# A nanobody against a Bacillus adenosylcobinamide kinase

The site on this Bacillus bifunctional adenosylcobinamide kinase/adenosylcobinamide-phosphate guanylyltransferase posed a problem of mixed chemistry. Aromatic and aliphatic side chains lay among lysines, arginine and acidic residues, so a binder had to cover greasy surface without burying a charge that had no partner. All structures and outcomes here were computed predictions, and none was measured in a laboratory.

Target sequence: MHFVTGGCFNGKGQWVKSFYQFTEENCIWVSAYKGEKLLDSTGFLNHDAIVLVGIELWLRKWSMVNPHHARERWKNYLHSLLEWEKSNHNRKAVVIASDITKGIVPASKEDRNWRDAAGWVYQETVAKSERTDLIMYGLNKRIK

Starting nanobody: EVQLVESGGGLVQAGGSLRLSCVASGITRGMLFMAWYRQPPGNERDWVATIAMGHILYADSVKGRFTVSRDNAKNTLYLQMNSLEPEDTATYYCWDFDDGIWGQGTLVTVSS

Structure prediction before any mutation:
């Protein structure tokens, strides 16, 4: 799995499009910013490439009450996604996330829960990735 | 109870402009993560724009013509629509990510 992170508006999605030669027929982009729902494991089977955009927004929703719930839910989802990817050599998963931990000190419990969940999830996602890139000003830096 | 109320829809000629409003009441966490969607007649809801953490993302079909803004003091989200075309005809909805709720919608009709 390829994890792509960096600040908001740093061109992460465009960089991924330029880096890969995915076809529209066999690649699906699922964006939390568009209110799209994550595919389940049966939905994976129709695609050779899956690109998840804005996982921080799904984490926001899941962490509202309990950040550990968001961590566990993502762990289980990522496991299913990785099983799908490794079962066929032609499959590729790409996970795109904005770094929400920089800049502003959280003011609410919900913002703290979200930051905590993102911190755990991003660390665990890096650990499970084969490649991680940090996007800064439209430029990549491979960090794993 | 959280409620979202859209307004400002109406009939406009192609090339015209409208400003939509979405007033939120009963929101407990503010309007940090909001979106605009539209549903053309007989079609599914399409994403228009999202505001998240002070950043605004637009669908390619509206980029450069539509502008989202927010007035936190009034709990109001705005959609400024310029250079309207008949394909922009739809019921426009606002969406609150944190509470997972829709407004009732406001109809925009663009005549040629």
């Amino acid at each position: 799995m390829h994890f792509v992170t960096g600040g908001c508006f740093n061109g992460k999605g465009q960089w991924v499009k330029s880096f890969y030669q995915f076809t529209e027929e066999n690649c699906i982009w699922v964006s939390a910013y568009k209110g799209e729902k994550l595919l389940d494991s049966t939905g994976f089977l129709n695609h050779d490439a899956i690109v998840l955009v804005g996982i921080e927004l799904w984490l926001r929703k899941w962490s509202m009450v309990n950040p550990h719930h968001a961590r566990e839910r993502w762990k289980n989802y990522l496991h299913s996604l990785l099983e799908w990817e490794k079962s066929n050599h032609n499959r590729k998963a790409v996970v795109i996330a904005s770094d929400i931990t920089k800049g502003i000190v959280p003011a609410s419990k919900e913002d703290r829960n979200w930051r905590d969940a993102a911190g755990w999830v991003y660390q665990e996602t890096v650990a499970k990735s084969e490649r991680t890139d940090l996007i800064m000003y439209g430029l990549n830096k491979r960090i794993k | 109870e959280v409620q979202l109320v859209e307004s400002g829809g109406g009939l406009v000629q192609a090339g015209g402009s409208l400003r939509l409003s979405c007033v939120a009441s009963g929101i407990t966490r503010g309007m940090l993560f909001m979106a605009w969607y539209r549903q053309p007649p007989g079609n599914e809801r399409d994403w228009v724009a999202t505001i998240a953490m002070g950043h605004i993302l637009y669908a390619d079909s509206v980029k450069g013509r539509f502008t989202v803004s927010r007035d936190n003091a009034k709990n109001t989200l705005y959609l400024q629509m310029n250079s309207l075309e008949p394909e922009d005809t739809a019921t426009y909805y606002c969406w609150d990510f944190d509470d997972g709720i829709w407004g009732q919608g406001t109809l925009v009709t663009v005549s040629s």

Residues are numbered sequentially along each chain, without an antibody numbering scheme. Each mutant was compared with the parent sequence, meaning the best design up to that point.

In the starting model, the binder's CDR2 lay across target Cys8, Phe9 and Tyr33, while its framework met target Lys34. CDR1 and CDR3 faced a helical surface bearing target Leu57, Arg60 and Met64.

## CDR2 at the Cys8 loop and CDR3 at Arg60

Tyrosine in place of binder His55, compared with the parent sequence, produced much looser predicted binding. The histidine had rested against target Cys8 and Phe9, and the mutant could not be placed reliably on the target. The larger ring may have been hard to accommodate beside this loop.

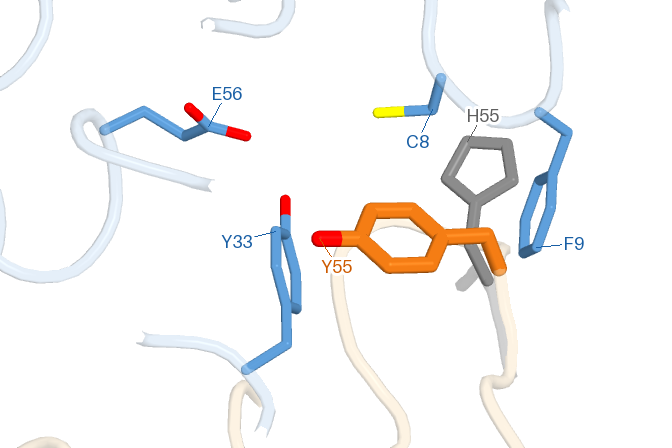
Tyrosine in place of binder His55, laid onto the parent's pose near target Cys8, Phe9, Tyr33 and Glu56, with the old side chain gray, the new one orange and target residues blue. Here and below, any dashes link polar atoms that lie close in one sampled model; a bond that most other predictions lack is treated as absent in the text.

The mutant with tyrosine in place of binder Thr50, arginine in place of His55 and isoleucine in place of Leu57 was dropped, with far weaker binding predicted. In the parent, Thr50 had hydrogen-bonded to the backbone of target Tyr33, and the other two residues had together covered target Cys8, Phe9 and Tyr33. No dependable pose remained, and the loss could not be assigned to any one replacement.

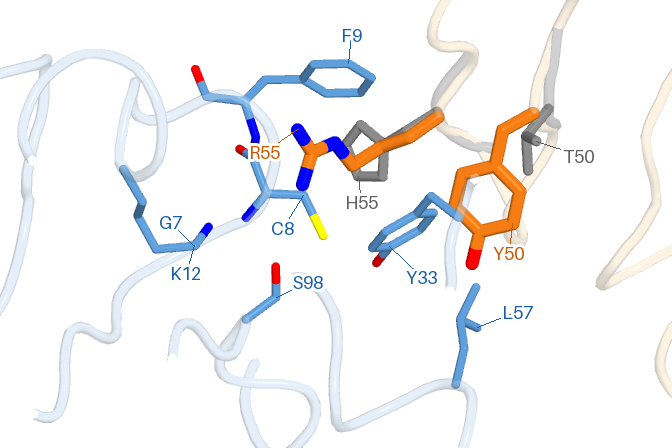
Tyrosine and arginine in place of binder Thr50 and His55, laid onto the parent's pose near target Cys8, Phe9, Lys12 and Tyr33.

When tryptophan was introduced in place of binder Asp98, predicted binding fell sharply. The aspartate had formed a salt bridge with target Arg60 and touched Met64. An indole could suit methionine but could not supply the negative charge, and the modelled complex became uncertain.

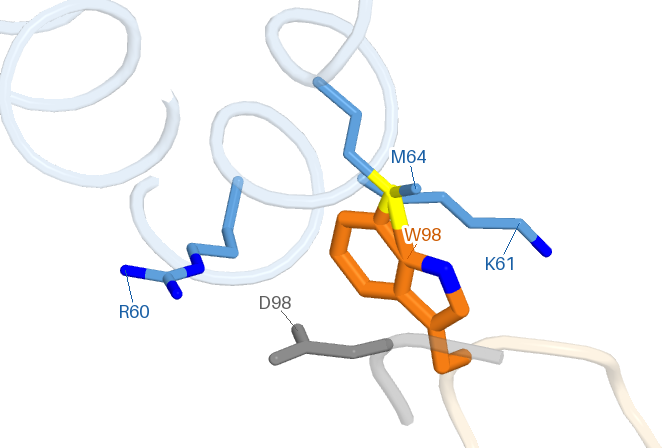
Tryptophan in place of binder Asp98, with target Arg60, Lys61 and Met64.

Asparagine in place of binder Gly30, glycine in place of Met53 and glutamate in place of His55 together gave much looser computed binding than the parent sequence. Gly30 had made no lasting contact, Met53 had reached target Cys8, Ile100 and Trp114, and His55 had met Cys8 and Phe9. The mutant changed backbone freedom, hydrophobic cover and charge at once, and it had no trustworthy pose from which to separate those effects.

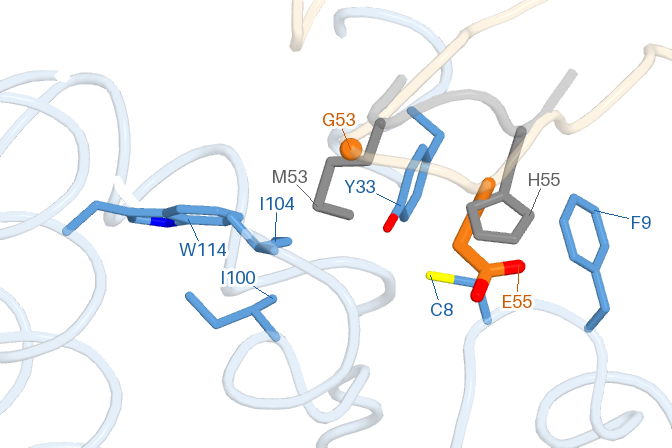
Glutamate and glycine in place of binder His55 and Met53, with target Cys8, Phe9, Ile100 and Trp114.

## Around target Tyr33, Arg60 and Lys61

The mutant with valine in place of binder Leu57 was set aside, as it was predicted to bind worse. Leucine had spanned target Phe9 and Tyr33. Valine, a carbon shorter, may have covered those rings less well, although its position in the complex was uncertain.

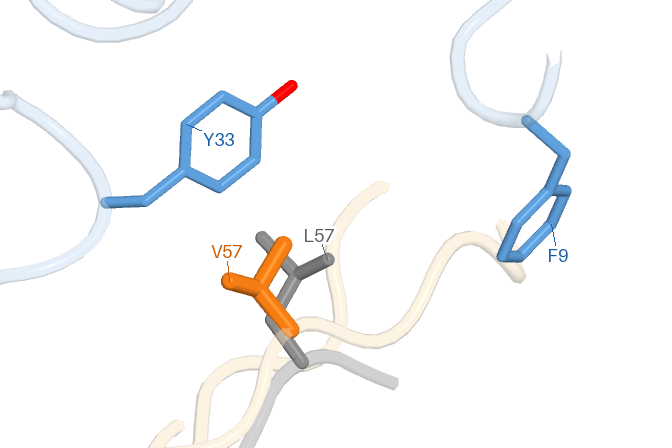
Valine in place of binder Leu57, with target Phe9 and Tyr33.

With threonine in place of binder Leu32, the model showed looser binding. This CDR1 leucine had only grazed target Arg60 and Asp111, yet the mutant lacked a well-defined pose. Such faint contacts did not explain the loss, though the leucine may have supported its own loop.

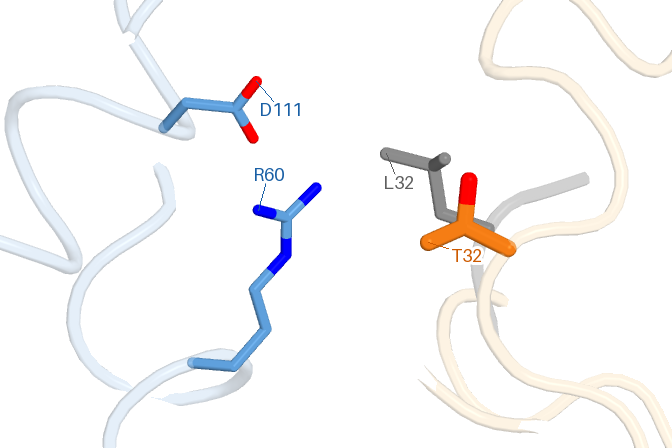
Threonine in place of binder Leu32, with target Arg60 and Asp111.

Leucine in place of binder Ile56, valine in place of Leu57 and glutamate in place of Gly100 produced tighter predicted binding, and this mutant became the parent sequence. Position 56 still only brushed target Phe9, while Val57 kept contact with Tyr33 and gave up Phe9. Glu100 formed a salt bridge with target Lys61, where glycine had made no steady contact. The pose also shifted, bringing binder Met53 against target Ile104 and binder His55 against Tyr33.

The new ion pair was a plausible contributor, but neither it nor Leu56 was tested alone. Since valine by itself had been unfavorable, the gain probably depended on its companions.

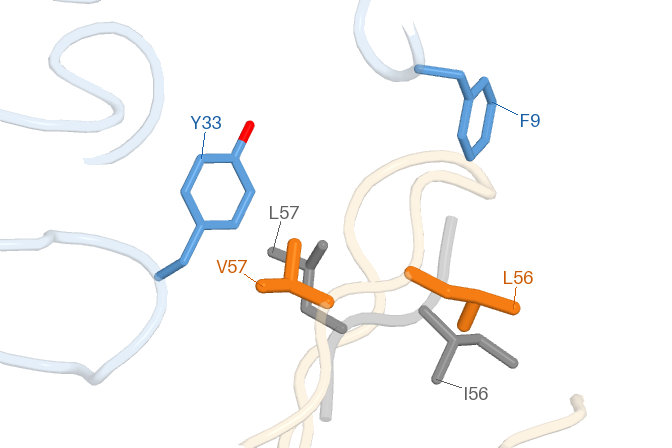
Valine and leucine in place of binder Leu57 and Ile56, with target Phe9 and Tyr33.

The mutant with methionine in place of binder Thr50 was discarded, with much weaker binding expected. Threonine had both nestled against target Tyr33 and hydrogen-bonded to its backbone. Methionine was longer and had no hydroxyl, and no reliable pose emerged. The earlier mutant containing Tyr50 was also consistent with a need for a small polar residue here.

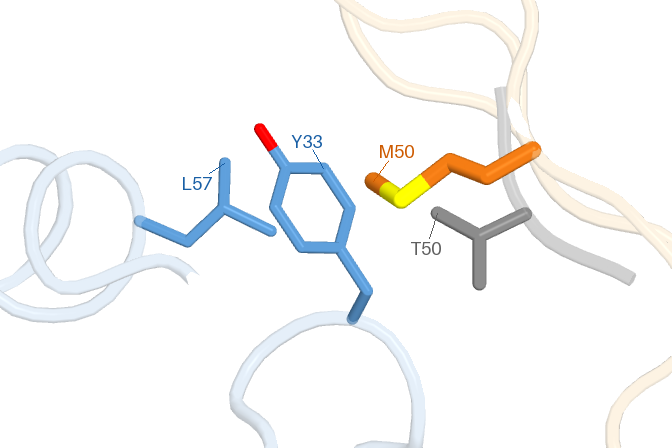
Methionine in place of binder Thr50, with target Tyr33 and Leu57.

Introducing serine in place of binder Asp98 led to far looser predicted binding. The parent's salt bridge to target Arg60 was no longer possible, and the model could not settle on a pose. Because small, polar serine fared badly just as bulky tryptophan had, the missing charge was a likelier cause than crowding alone.

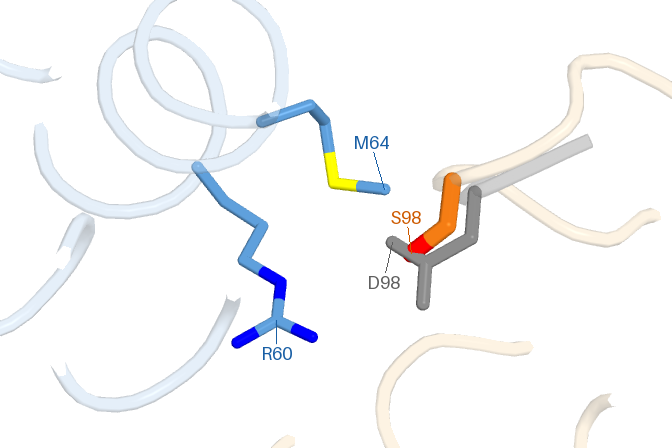
Serine in place of binder Asp98, with target Arg60 and Met64.

## CDR2 near target Lys12 and Trp114

Arginine in place of binder His55, compared with the parent sequence, gave looser modelled binding. In the shifted pose, histidine had contacted target Cys8, Phe9, Tyr33 and Ile100, of which arginine retained only Cys8. Its long, positive side chain was probably also a poor neighbor for target Lys12.

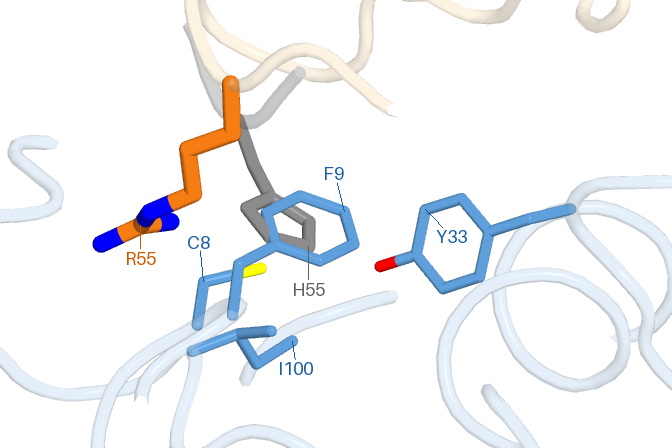
Arginine in place of binder His55, with target Cys8, Phe9, Tyr33 and Ile100.

The mutant with glutamate in place of binder His55 was kept as the new parent, being predicted to bind better. Glutamate held on to target Cys8 and Tyr33, and traded the contacts with Phe9 and Ile100 for a salt bridge to Lys12 and a hydrogen bond to Ser98. Together with the tyrosine and arginine results, this suggested that the spot rewarded a carboxylate more than bulk or positive charge.

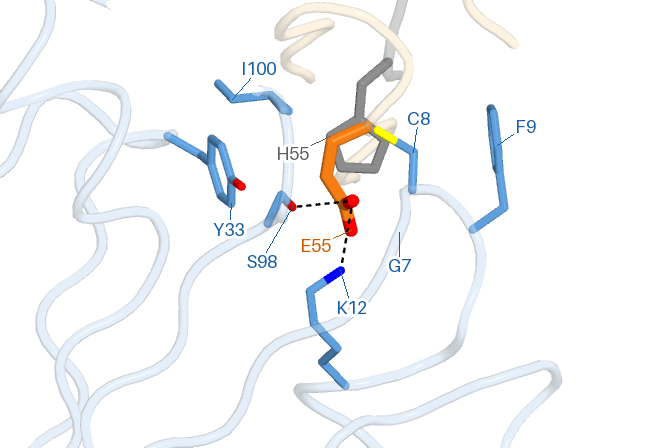
Glutamate in place of binder His55, with target Cys8, Lys12, Tyr33 and Ser98.

When glycine was introduced in place of binder Met53, predicted binding tightened, and the replacement was carried forward. Methionine had lain against target Ile104 and Trp114, which glycine scarcely reached. Elsewhere, binder Trp47 gained contact with target Tyr33 and binder Ala52 with target Leu57, although binder Glu55 came near the like-charged target Glu56. Removing the side chain may have let CDR2 settle more closely.

Gly53 and Glu55 had both been in the earlier, much weaker mutant containing Asn30. Either that asparagine or the different parent could have accounted for the contrast.

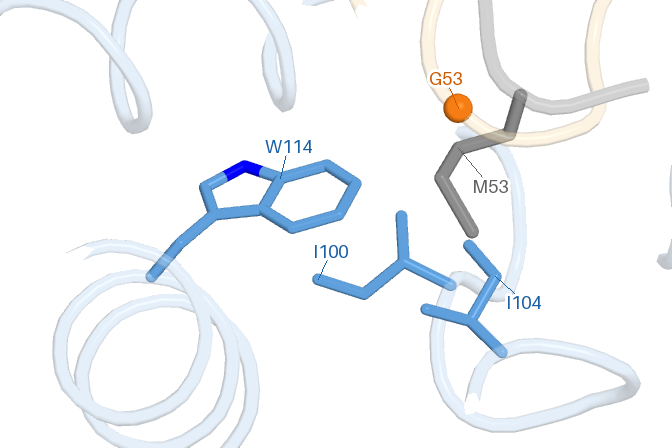
Glycine in place of binder Met53, with target Ile100, Ile104 and Trp114.

## CDR3 against target Leu57 and Arg60

Tryptophan in place of binder Asp98, now compared with the updated parent sequence, produced far looser computed binding. The aspartate had still been paired with target Arg60 and touching Met64, and without it the pose was again unreliable. The salt bridges added at target Lys12 and Lys61 apparently could not compensate.

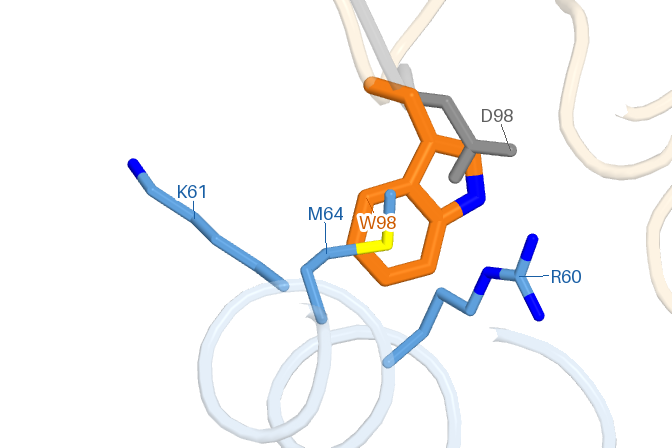
Tryptophan in place of binder Asp98, laid onto the parent's pose near target Arg60, Lys61 and Met64.

The mutant with leucine in place of binder Phe97 was not retained, as it was predicted to bind worse. The phenyl ring had pressed against target Leu57, whereas leucine made only glancing contact. The smaller side chain probably left this hydrophobic patch less well covered.

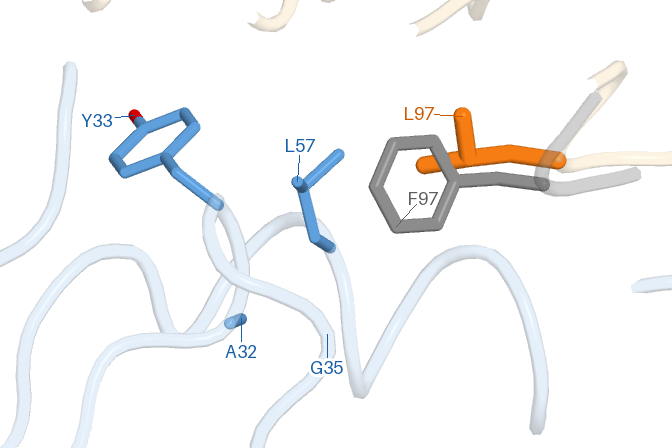
Leucine in place of binder Phe97, with target Ala32, Tyr33, Gly35 and Leu57.

With isoleucine in place of binder Phe97, the model showed looser binding. Isoleucine preserved the contact with target Leu57, so the contacts alone did not explain the decline. The two aliphatic replacements together suggested that the ring's size or flat shape mattered.

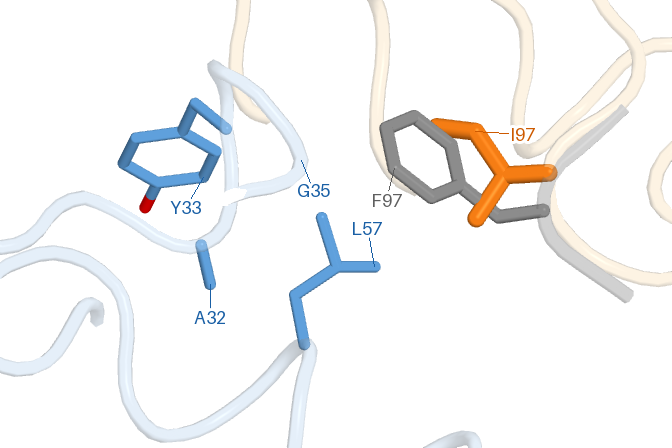
Isoleucine in place of binder Phe97, with target Ala32, Tyr33, Gly35 and Leu57.

## What the predictions favored

The best design carried Gly53, Glu55, Leu56, Val57 and Glu100. It had a confidently modelled interface and was predicted to bind far better than the starting nanobody.

Final sequence: EVQLVESGGGLVQAGGSLRLSCVASGITRGMLFMAWYRQPPGNERDWVATIAGGELVYADSVKGRFTVSRDNAKNTLYLQMNSLEPEDTATYYCWDFDDEIWGQGTLVTVSS

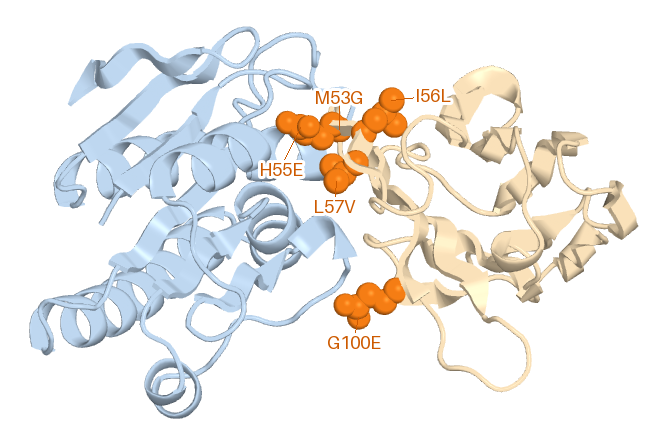
The whole final complex, with the target pale blue, the binder pale orange and side chains that differ from the start as orange spheres.

The predictions favored acidic binder residues facing the target's basic ones: Asp98 at Arg60, Glu55 at Lys12 and Ser98, and Glu100 at Lys61. The support for Glu100 came only from a combined mutant, as did that for Leu56 and Val57 beside target Phe9 and Tyr33.

They also favored a small hydroxyl-bearing residue at binder position 50 for the backbone of target Tyr33, an aromatic ring at 97 against target Leu57, and glycine at 53 once the other replacements were present. Binder Phe33 covered target Leu57, Arg60 and Trp114, and binder Tyr37 and Trp47 engaged target Lys34, but these were never varied.

The changes to avoid, on these predictions, were removing the charge at binder position 98, enlarging 50, putting tyrosine or arginine at 55, making 97 aliphatic, putting threonine at 32 and shortening 57 on its own.